Engineer: Which surface of the target does the binder cover?

Analyst: A mostly helical face of a DUF7674 domain-containing protein from Chloroflexota, with exposed aromatic side chains bordered by polar and charged residues. All structures and binding effects here are computed predictions, not measurements.

Engineer: The target sequence is: MSTWKRIAVQLFPEYSSGLDAFQKPHMNIYQVFFRFEEDIDKYIEANNQEILAKIFKFTEWCFEQRKSNRDIWNAAATAFLEHLADKDERAEIIPLWVKPDVFLDMKDEFKKRRERKGVGKFQILLKKYNQANSTNFQE

The starting design, a 70-residue minibinder, is: DDDDDDLDDEELIEILREFLQFDTLEEFARERPEAYRKLKAAIEKRAAAQGSSDEPAARRFFIRLLRQIA

Predicted starting complex, target first:
Amino acid sequence: MSTWKRIAVQLFPEYSSGLDAFQKPHMNIYQVFFRFEEDIDKYIEANNQEILAKIFKFTEWCFEQRKSNRDIWNAAATAFLEHLADKDERAEIIPLWVKPDVFLDMKDEFKKRRERKGVGKFQILLKKYNQANSTNFQE
Amino acid sequence: DDDDDDLDDEELIEILREFLQFDTLEEFARERPEAYRKLKAAIEKRAAAQGSSDEPAARRFFIRLLRQIA
Repeated sequence: MSTWKRIAVQLFPEYSSGLDAFQKPHMNIYQVFFRFEEDIDKYIEANNQEILAKIFKFTEWCFEQRKSNRDIWNAAATAFLEHLADKDERAEIIPLWVKPDVFLDMKDEFKKRRERKGVGKFQILLKKYNQANSTNFQE
Repeated sequence: DDDDDDLDDEELIEILREFLQFDTLEEFARERPEAYRKLKAAIEKRAAAQGSSDEPAARRFFIRLLRQIA
């Protein structure tokens, strides 16, 4: 079993107990992140801190593998992280859960998607992010 | 049809469904190198036909298509 699969099985018993089975011969990394994107709105609405923390812990680990496994980095970025900028309710969790090195790498994509939703929406996100994380990122 | 990288839509979808039976693209490329070569060529060709020929554009096109069939 690959390293990312072992991490996912340990973090998400919810998905291996009858909803999604990581025990199937193959569970594709893009399907994992598609499922997180599909489910994230209900976890935000429920304020489910436990599952949110696990999702972002796994996502950060995948993103950190960019040099050794570009594919799991790409799945984290394109199937899940960039879509946090698609809705106001999702964007509000970015300062809380997205670490600074990830935010910096995603910044241009976040800007593009927030600006599609309204003039100045990326500037609002950036200001909140810098305040919450003690960073000084620029547009 | 004279060229392997000139897949029709049904052939491309079938290769993508095969890919979903593997954990990652790297595993797929290792276990099914011919199918991976066809997939890569078809994605690059279709991304270029939409006015975008760089790797980020091909990658986003791949994700968009994969999400439709997942």

Each mutant is compared with the template, the best design so far. What does p.Leu66Ile do to the starting binder?

Analyst: It is predicted to be damaging. Leu66, in the binder's fourth helix, rests against the target's Tyr30 and Phe34. Isoleucine branches closer to the backbone and may fit less easily, but the mutant cannot be placed reliably on the target, so that is a guess. The template stays.

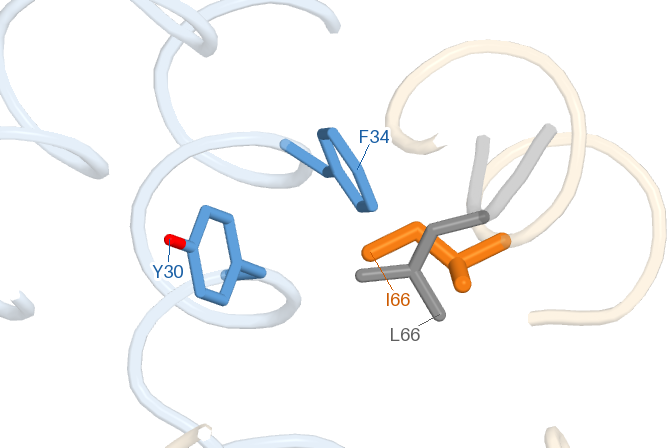
The p.Leu66Ile change beside target Tyr30 and Phe34, with the old side chain gray, the new one orange and target residues blue. Here and below, any dashes link polar atoms that lie close in one sampled model; the text counts only contacts that most of the models share.

Engineer: What about p.Phe19Met + p.Leu25Arg + p.Glu27Arg?

Analyst: Predicted binding is reduced, so the changes are dropped. In the template, Phe19 in the first helix lies against target Asn28 and Tyr30, and its backbone hydrogen-bonds to Asn28. In the second helix, Leu25's backbone bonds to target Asp71, while Glu27 has no lasting partner. Losing the aromatic ring could matter, but with no dependable pose for the mutant, the cause stays open.

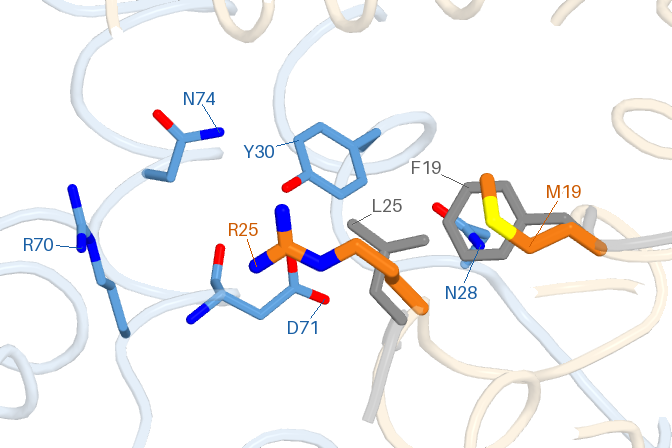
The p.Leu25Arg and p.Phe19Met changes laid onto the earlier pose, with target Asn28, Tyr30 and Asp71.

Engineer: And p.Ile63Thr, in the fourth helix?

Analyst: The modelled interaction gets much stronger, and this becomes the template. Ile63 touches target Tyr30, Phe34 and Thr78. Threonine keeps those contacts, adds Ala79 and hydrogen-bonds to Thr78. It is branched like isoleucine but carries a hydroxyl, which seems to suit a spot where aromatic and polar surface meet. One turn away, binder Arg60 gains a salt bridge with target Glu82 and contact with Glu109, though it also nears the like-charged Arg113.

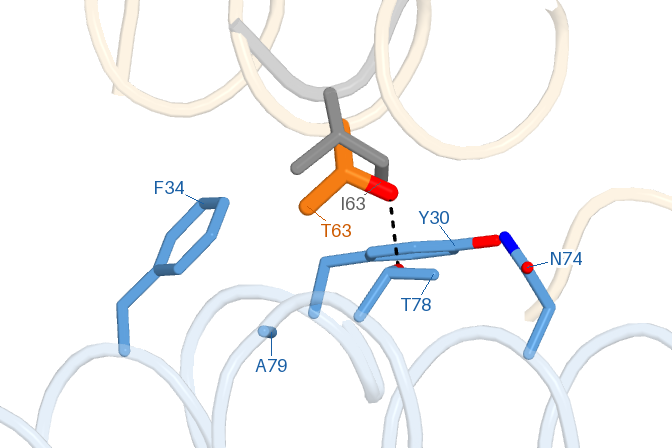
The p.Ile63Thr change among target Tyr30, Phe34, Thr78 and Ala79.

Engineer: How does p.Glu26Met + p.Glu55Asp + p.Phe62Trp fare?

Analyst: It scores far below the template and is discarded. Binder Glu26 only grazes target Ser68 and Asn69, Glu55 forms a salt bridge with target Arg70, and Phe62 leans on target Tyr30. A shorter aspartate might not reach, and tryptophan might crowd the site, but no trustworthy pose emerges to test either idea.

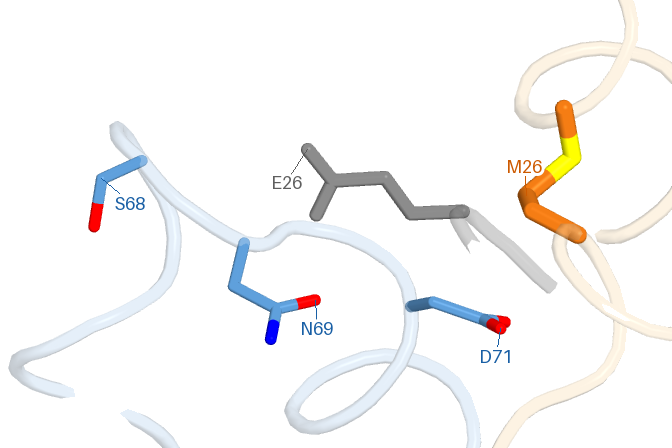
The p.Glu26Met change near target Ser68, Asn69 and Asp71.

Engineer: What does p.Leu66Ile do now that the template has Thr63?

Analyst: Here it is predicted to be tolerated, though it is not adopted. Isoleucine meets target Tyr30 and Phe34 just as leucine does. Perhaps the interface with Thr63 absorbs a disturbance that the starting one cannot. The effect of a change can depend on its background.

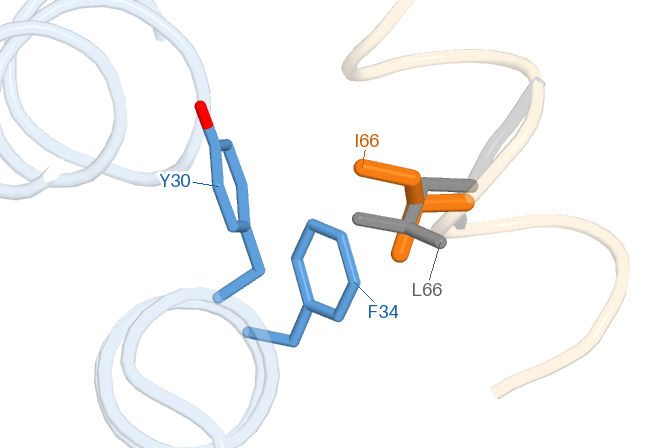
The p.Leu66Ile change against target Tyr30 and Phe34.

Engineer: Next, p.Asp1Ser + p.Thr24Asp + p.Ala70Ser?

Analyst: Predicted binding is greatly improved, and all three enter the template. Thr24, in the loop after the binder's first helix, simply touches target Trp4. Asp24 hydrogen-bonds to Trp4 and Asn69 and lies against Ile72, plausibly because a carboxylate is a good acceptor for nearby donors. Neighbouring Asp23 gains a bond to the backbone of target Ser2, while Gln21 loosens from target His26. Position 1 has no stable contact either way, and position 70 touches target Phe34 as before. Asp24 is the likeliest contributor, but it is not isolated.

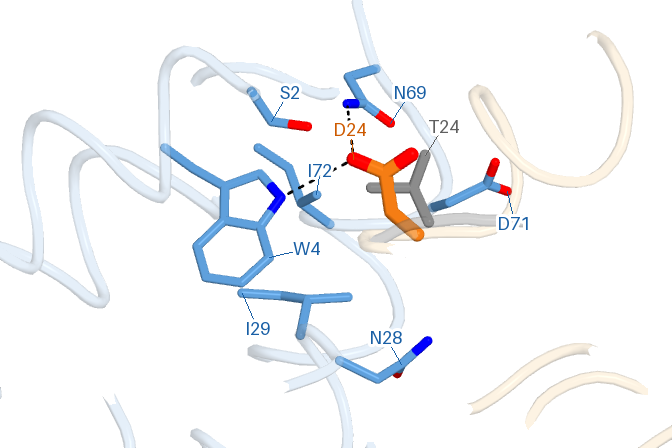
The p.Thr24Asp change with target Ser2, Trp4, Asn69 and Ile72.

Engineer: What happens with p.Leu7Ile + p.Ile69Val + p.Ser70Ala?

Analyst: Predicted binding is essentially unchanged, and the template stands. Binder positions 7 and 69 hold no steady contact before or after, and alanine meets target Phe34 as serine does. Asp24 loses its bond to target Asn69, which suggests that this bond is dispensable.

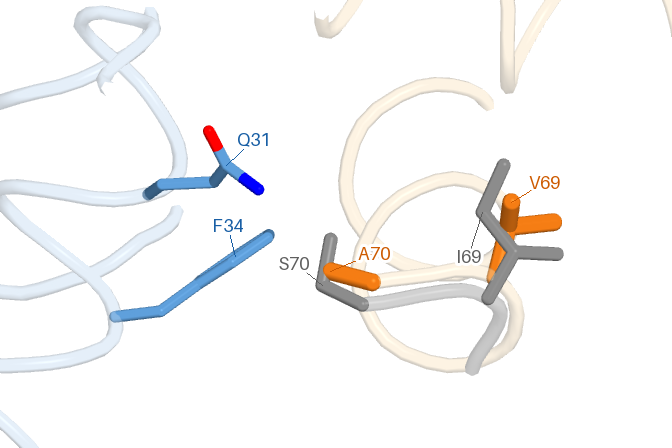
The p.Ser70Ala and p.Ile69Val changes with target Gln31 and Phe34.

Engineer: And p.Gln21Glu, at the end of the first helix?

Analyst: It scores level with the template and is not kept. Gln21 brushes target His26, whereas Glu21 hydrogen-bonds to it through the binder's backbone. That bond does not use the new charge, and it brings no evident gain.

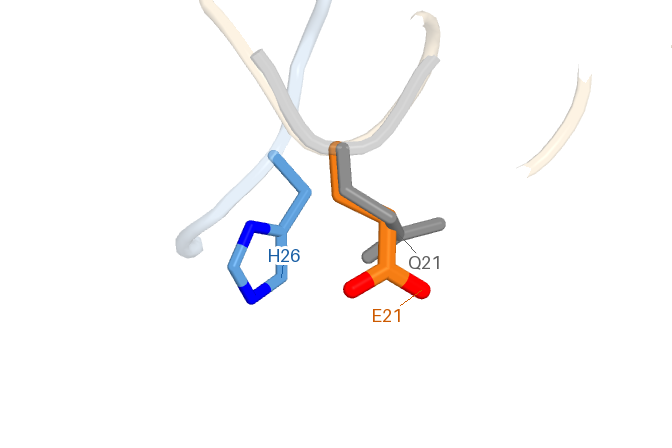
The p.Gln21Glu change beside target His26.

Engineer: What of p.Phe19Lys + p.Glu55Gln + p.Arg67Lys?

Analyst: The modelled interaction gets much weaker, so the template remains. Lys19 finds a salt bridge with target Asp71 but gives up phenylalanine's contacts with Asn28 and Tyr30, and binder Leu20 leaves target Gln31. Neutral Gln55 cannot keep the salt bridge to target Arg70. In the fourth helix, Arg67 lies along target Phe34, pairs with Glu37, and hydrogen-bonds to His83 and the Ala79 backbone. Lysine retains only Phe34, probably because its single amine cannot replace arginine's broad guanidinium group. Any of these losses could contribute.

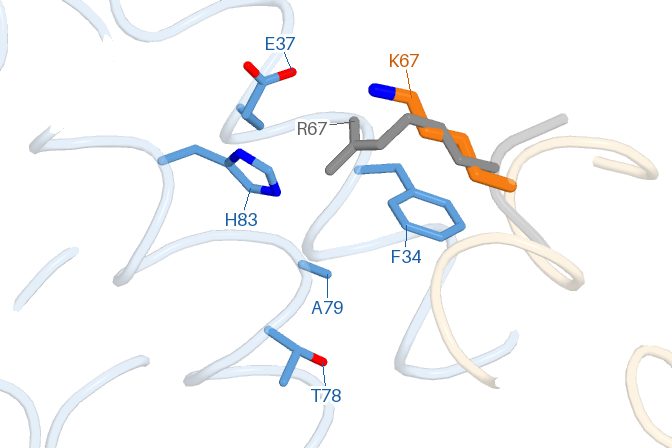
The p.Arg67Lys change with target Phe34, Glu37, Ala79 and His83.

Engineer: What does p.Ser70Ala do alone?

Analyst: It is predicted to be tolerated, without displacing the template. Either small residue at the binder's C-terminus touches target Phe34. The hydroxyl seems unnecessary, so the earlier gain probably owes little to Ser70.

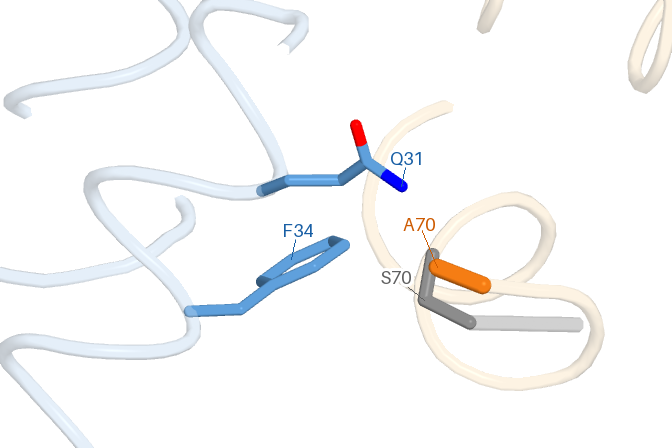
The p.Ser70Ala change near target Gln31 and Phe34.

Engineer: And p.Lys45Arg?

Analyst: Predicted binding stays about the same, and Lys45 is retained. This position in the binder's third helix has no persistent target contact with either residue, and the charge is conserved.

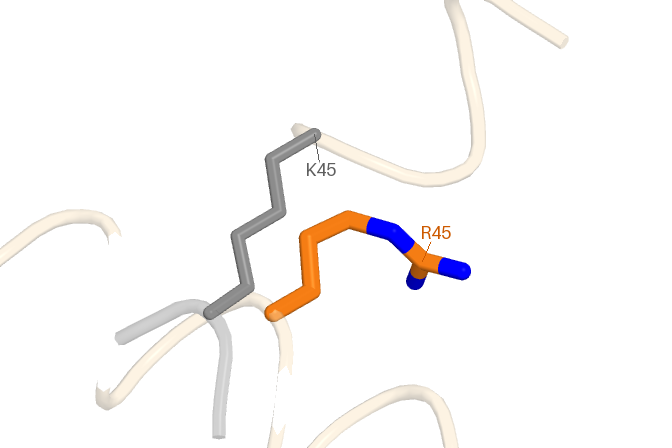
The p.Lys45Arg change, with no target residue close enough to be drawn.

Engineer: How about p.Asp23Phe + p.Arg59Tyr + p.Arg60Ala?

Analyst: That is predicted to be severely damaging and goes no further. Binder Asp23 hydrogen-bonds to target Ser2 and forms a salt bridge with Lys5. Phenylalanine can do neither, although it touches Trp4, Lys5 and His26, keeps the backbone bond to Ile29 and adds one to Asn28. Tyr59 still touches target Asn74 but loses arginine's hydrogen bond to it and the contact with Trp73. Ala60 gives up salt bridges with target Glu82 and Glu109, and binder Asp24 loses Asn69 and Ile72. Removing the arginines also removes like-charge encounters with target Arg70 and Arg113, but the combined polar losses appear to outweigh that.

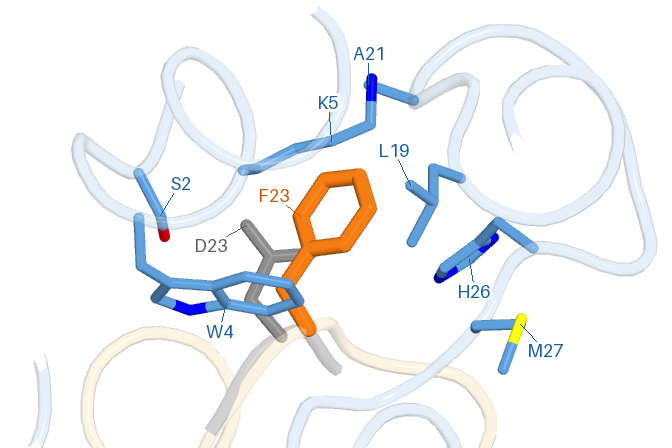
The p.Asp23Phe change with target Ser2, Trp4, Lys5 and His26.

Engineer: What comes of p.Glu26Gln + p.Leu66Ala + p.Gln68Glu?

Analyst: It scores about even with the template, which stays. Gln26 turns a glancing contact with target Asn69 into a closer one and hydrogen-bonds to the Ser68 backbone. The smaller Ala66 keeps target Phe34 but loses Tyr30, and binder position 68 remains unengaged. Either the effects are small or they cancel.

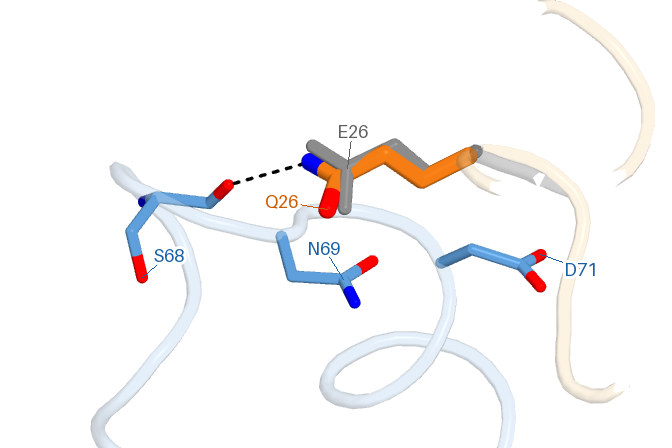
The p.Glu26Gln change near target Ser68, Asn69 and Asp71.

Engineer: And p.Phe19Asp + p.Asp23Met + p.Glu26His?

Analyst: Predicted binding is sharply reduced, and the mutant is set aside. The pose shifts, and none of the new residues holds a steady contact. Phe19's hold on target Asn28 and Tyr30 disappears, as do Asp23's links to Ser2, Trp4, Lys5 and Ile29. Binder Leu20 and Phe22 also part from Asn28. A charge at an aromatic site and a nonpolar residue at a charged site plausibly unseat this stretch, though their shares cannot be separated.

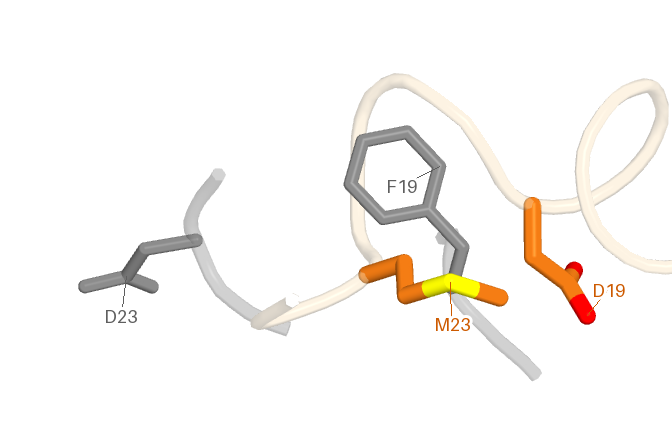
The p.Asp23Met and p.Phe19Asp changes, with the old binder laid onto the new pose and no target residue close enough to be drawn.

Engineer: What about p.Leu7Ile + p.Asp8Ser + p.Ser70Ala?

Analyst: The modelled interaction holds roughly steady, and nothing is carried forward. Positions 7 and 8, in the binder's N-terminal loop, have no regular target partner in either version, and Ala70 again preserves contact with target Phe34.

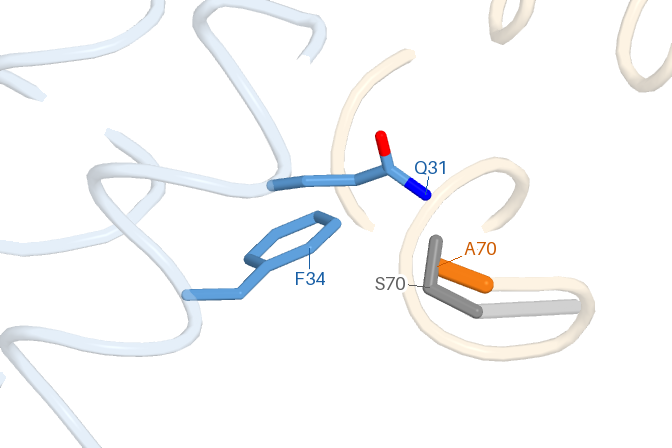
The p.Ser70Ala change with target Gln31 and Phe34.

Engineer: And p.Gln21Glu + p.Arg30Glu + p.Leu66Ala?

Analyst: The combination is predicted to be tolerated, leaving the template in place. Glu21 now forms a salt bridge with target Lys24, binder position 30 stays out of contact, and Ala66 again keeps target Phe34 without Tyr30. Binder Asp24 trades its bond to target Asn69 for one to Ser2, and Glu26 reaches target Arg70 and the Asp71 backbone. Meanwhile Arg70 loses its salt bridge with binder Glu55 and its like-charge encounter with Arg59. These peripheral contacts seem exchangeable.

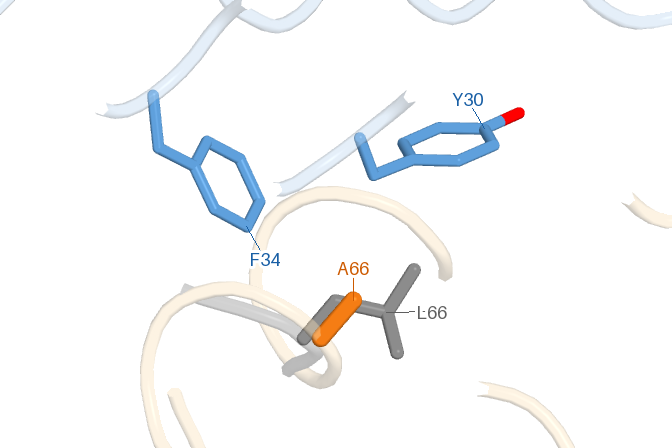
The p.Leu66Ala change beside target Tyr30 and Phe34.

Engineer: Which design is best overall?

Analyst: The one carrying p.Asp1Ser + p.Thr24Asp + p.Ile63Thr + p.Ala70Ser. It scores far above the start, and its interface is predicted with confidence. Its sequence is: SDDDDDLDDEELIEILREFLQFDDLEEFARERPEAYRKLKAAIEKRAAAQGSSDEPAARRFFTRLLRQIS

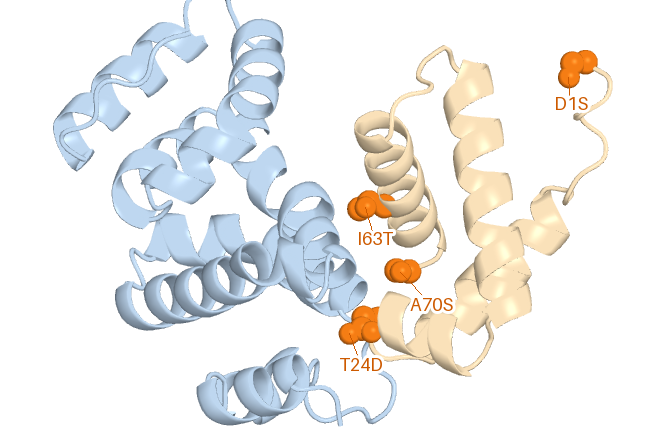
The whole final complex, with the target pale blue, the binder pale orange and side chains that differ from the start as orange spheres.

Engineer: So what does this target want from a binder?

Analyst: The predictions favor two gripping regions. In the first, binder Phe19 and Leu20 supply nonpolar surface around target Asn28, Tyr30 and Gln31, while acidic Asp23 and Asp24 engage Ser2, Trp4 and Lys5. In the second, the fourth helix covers target Tyr30 and Phe34 with Phe62, Thr63 and Leu66. The clearest single preference is for threonine at 63, small and able to hydrogen-bond to target Thr78. Around it, arginines at 59, 60 and 67 reach target Asn74, the Glu82 and Glu109 pair, and Glu37, respectively.

With Thr63 present, position 66 accepts leucine, isoleucine or, in the combinations tried, alanine. Position 70 takes serine or alanine, and the changes tried away from the interface mostly matter little. The predictions argue against replacing Phe19, making position 23 nonpolar, or giving up those arginines, although each warning rests on mutants with several changes at once.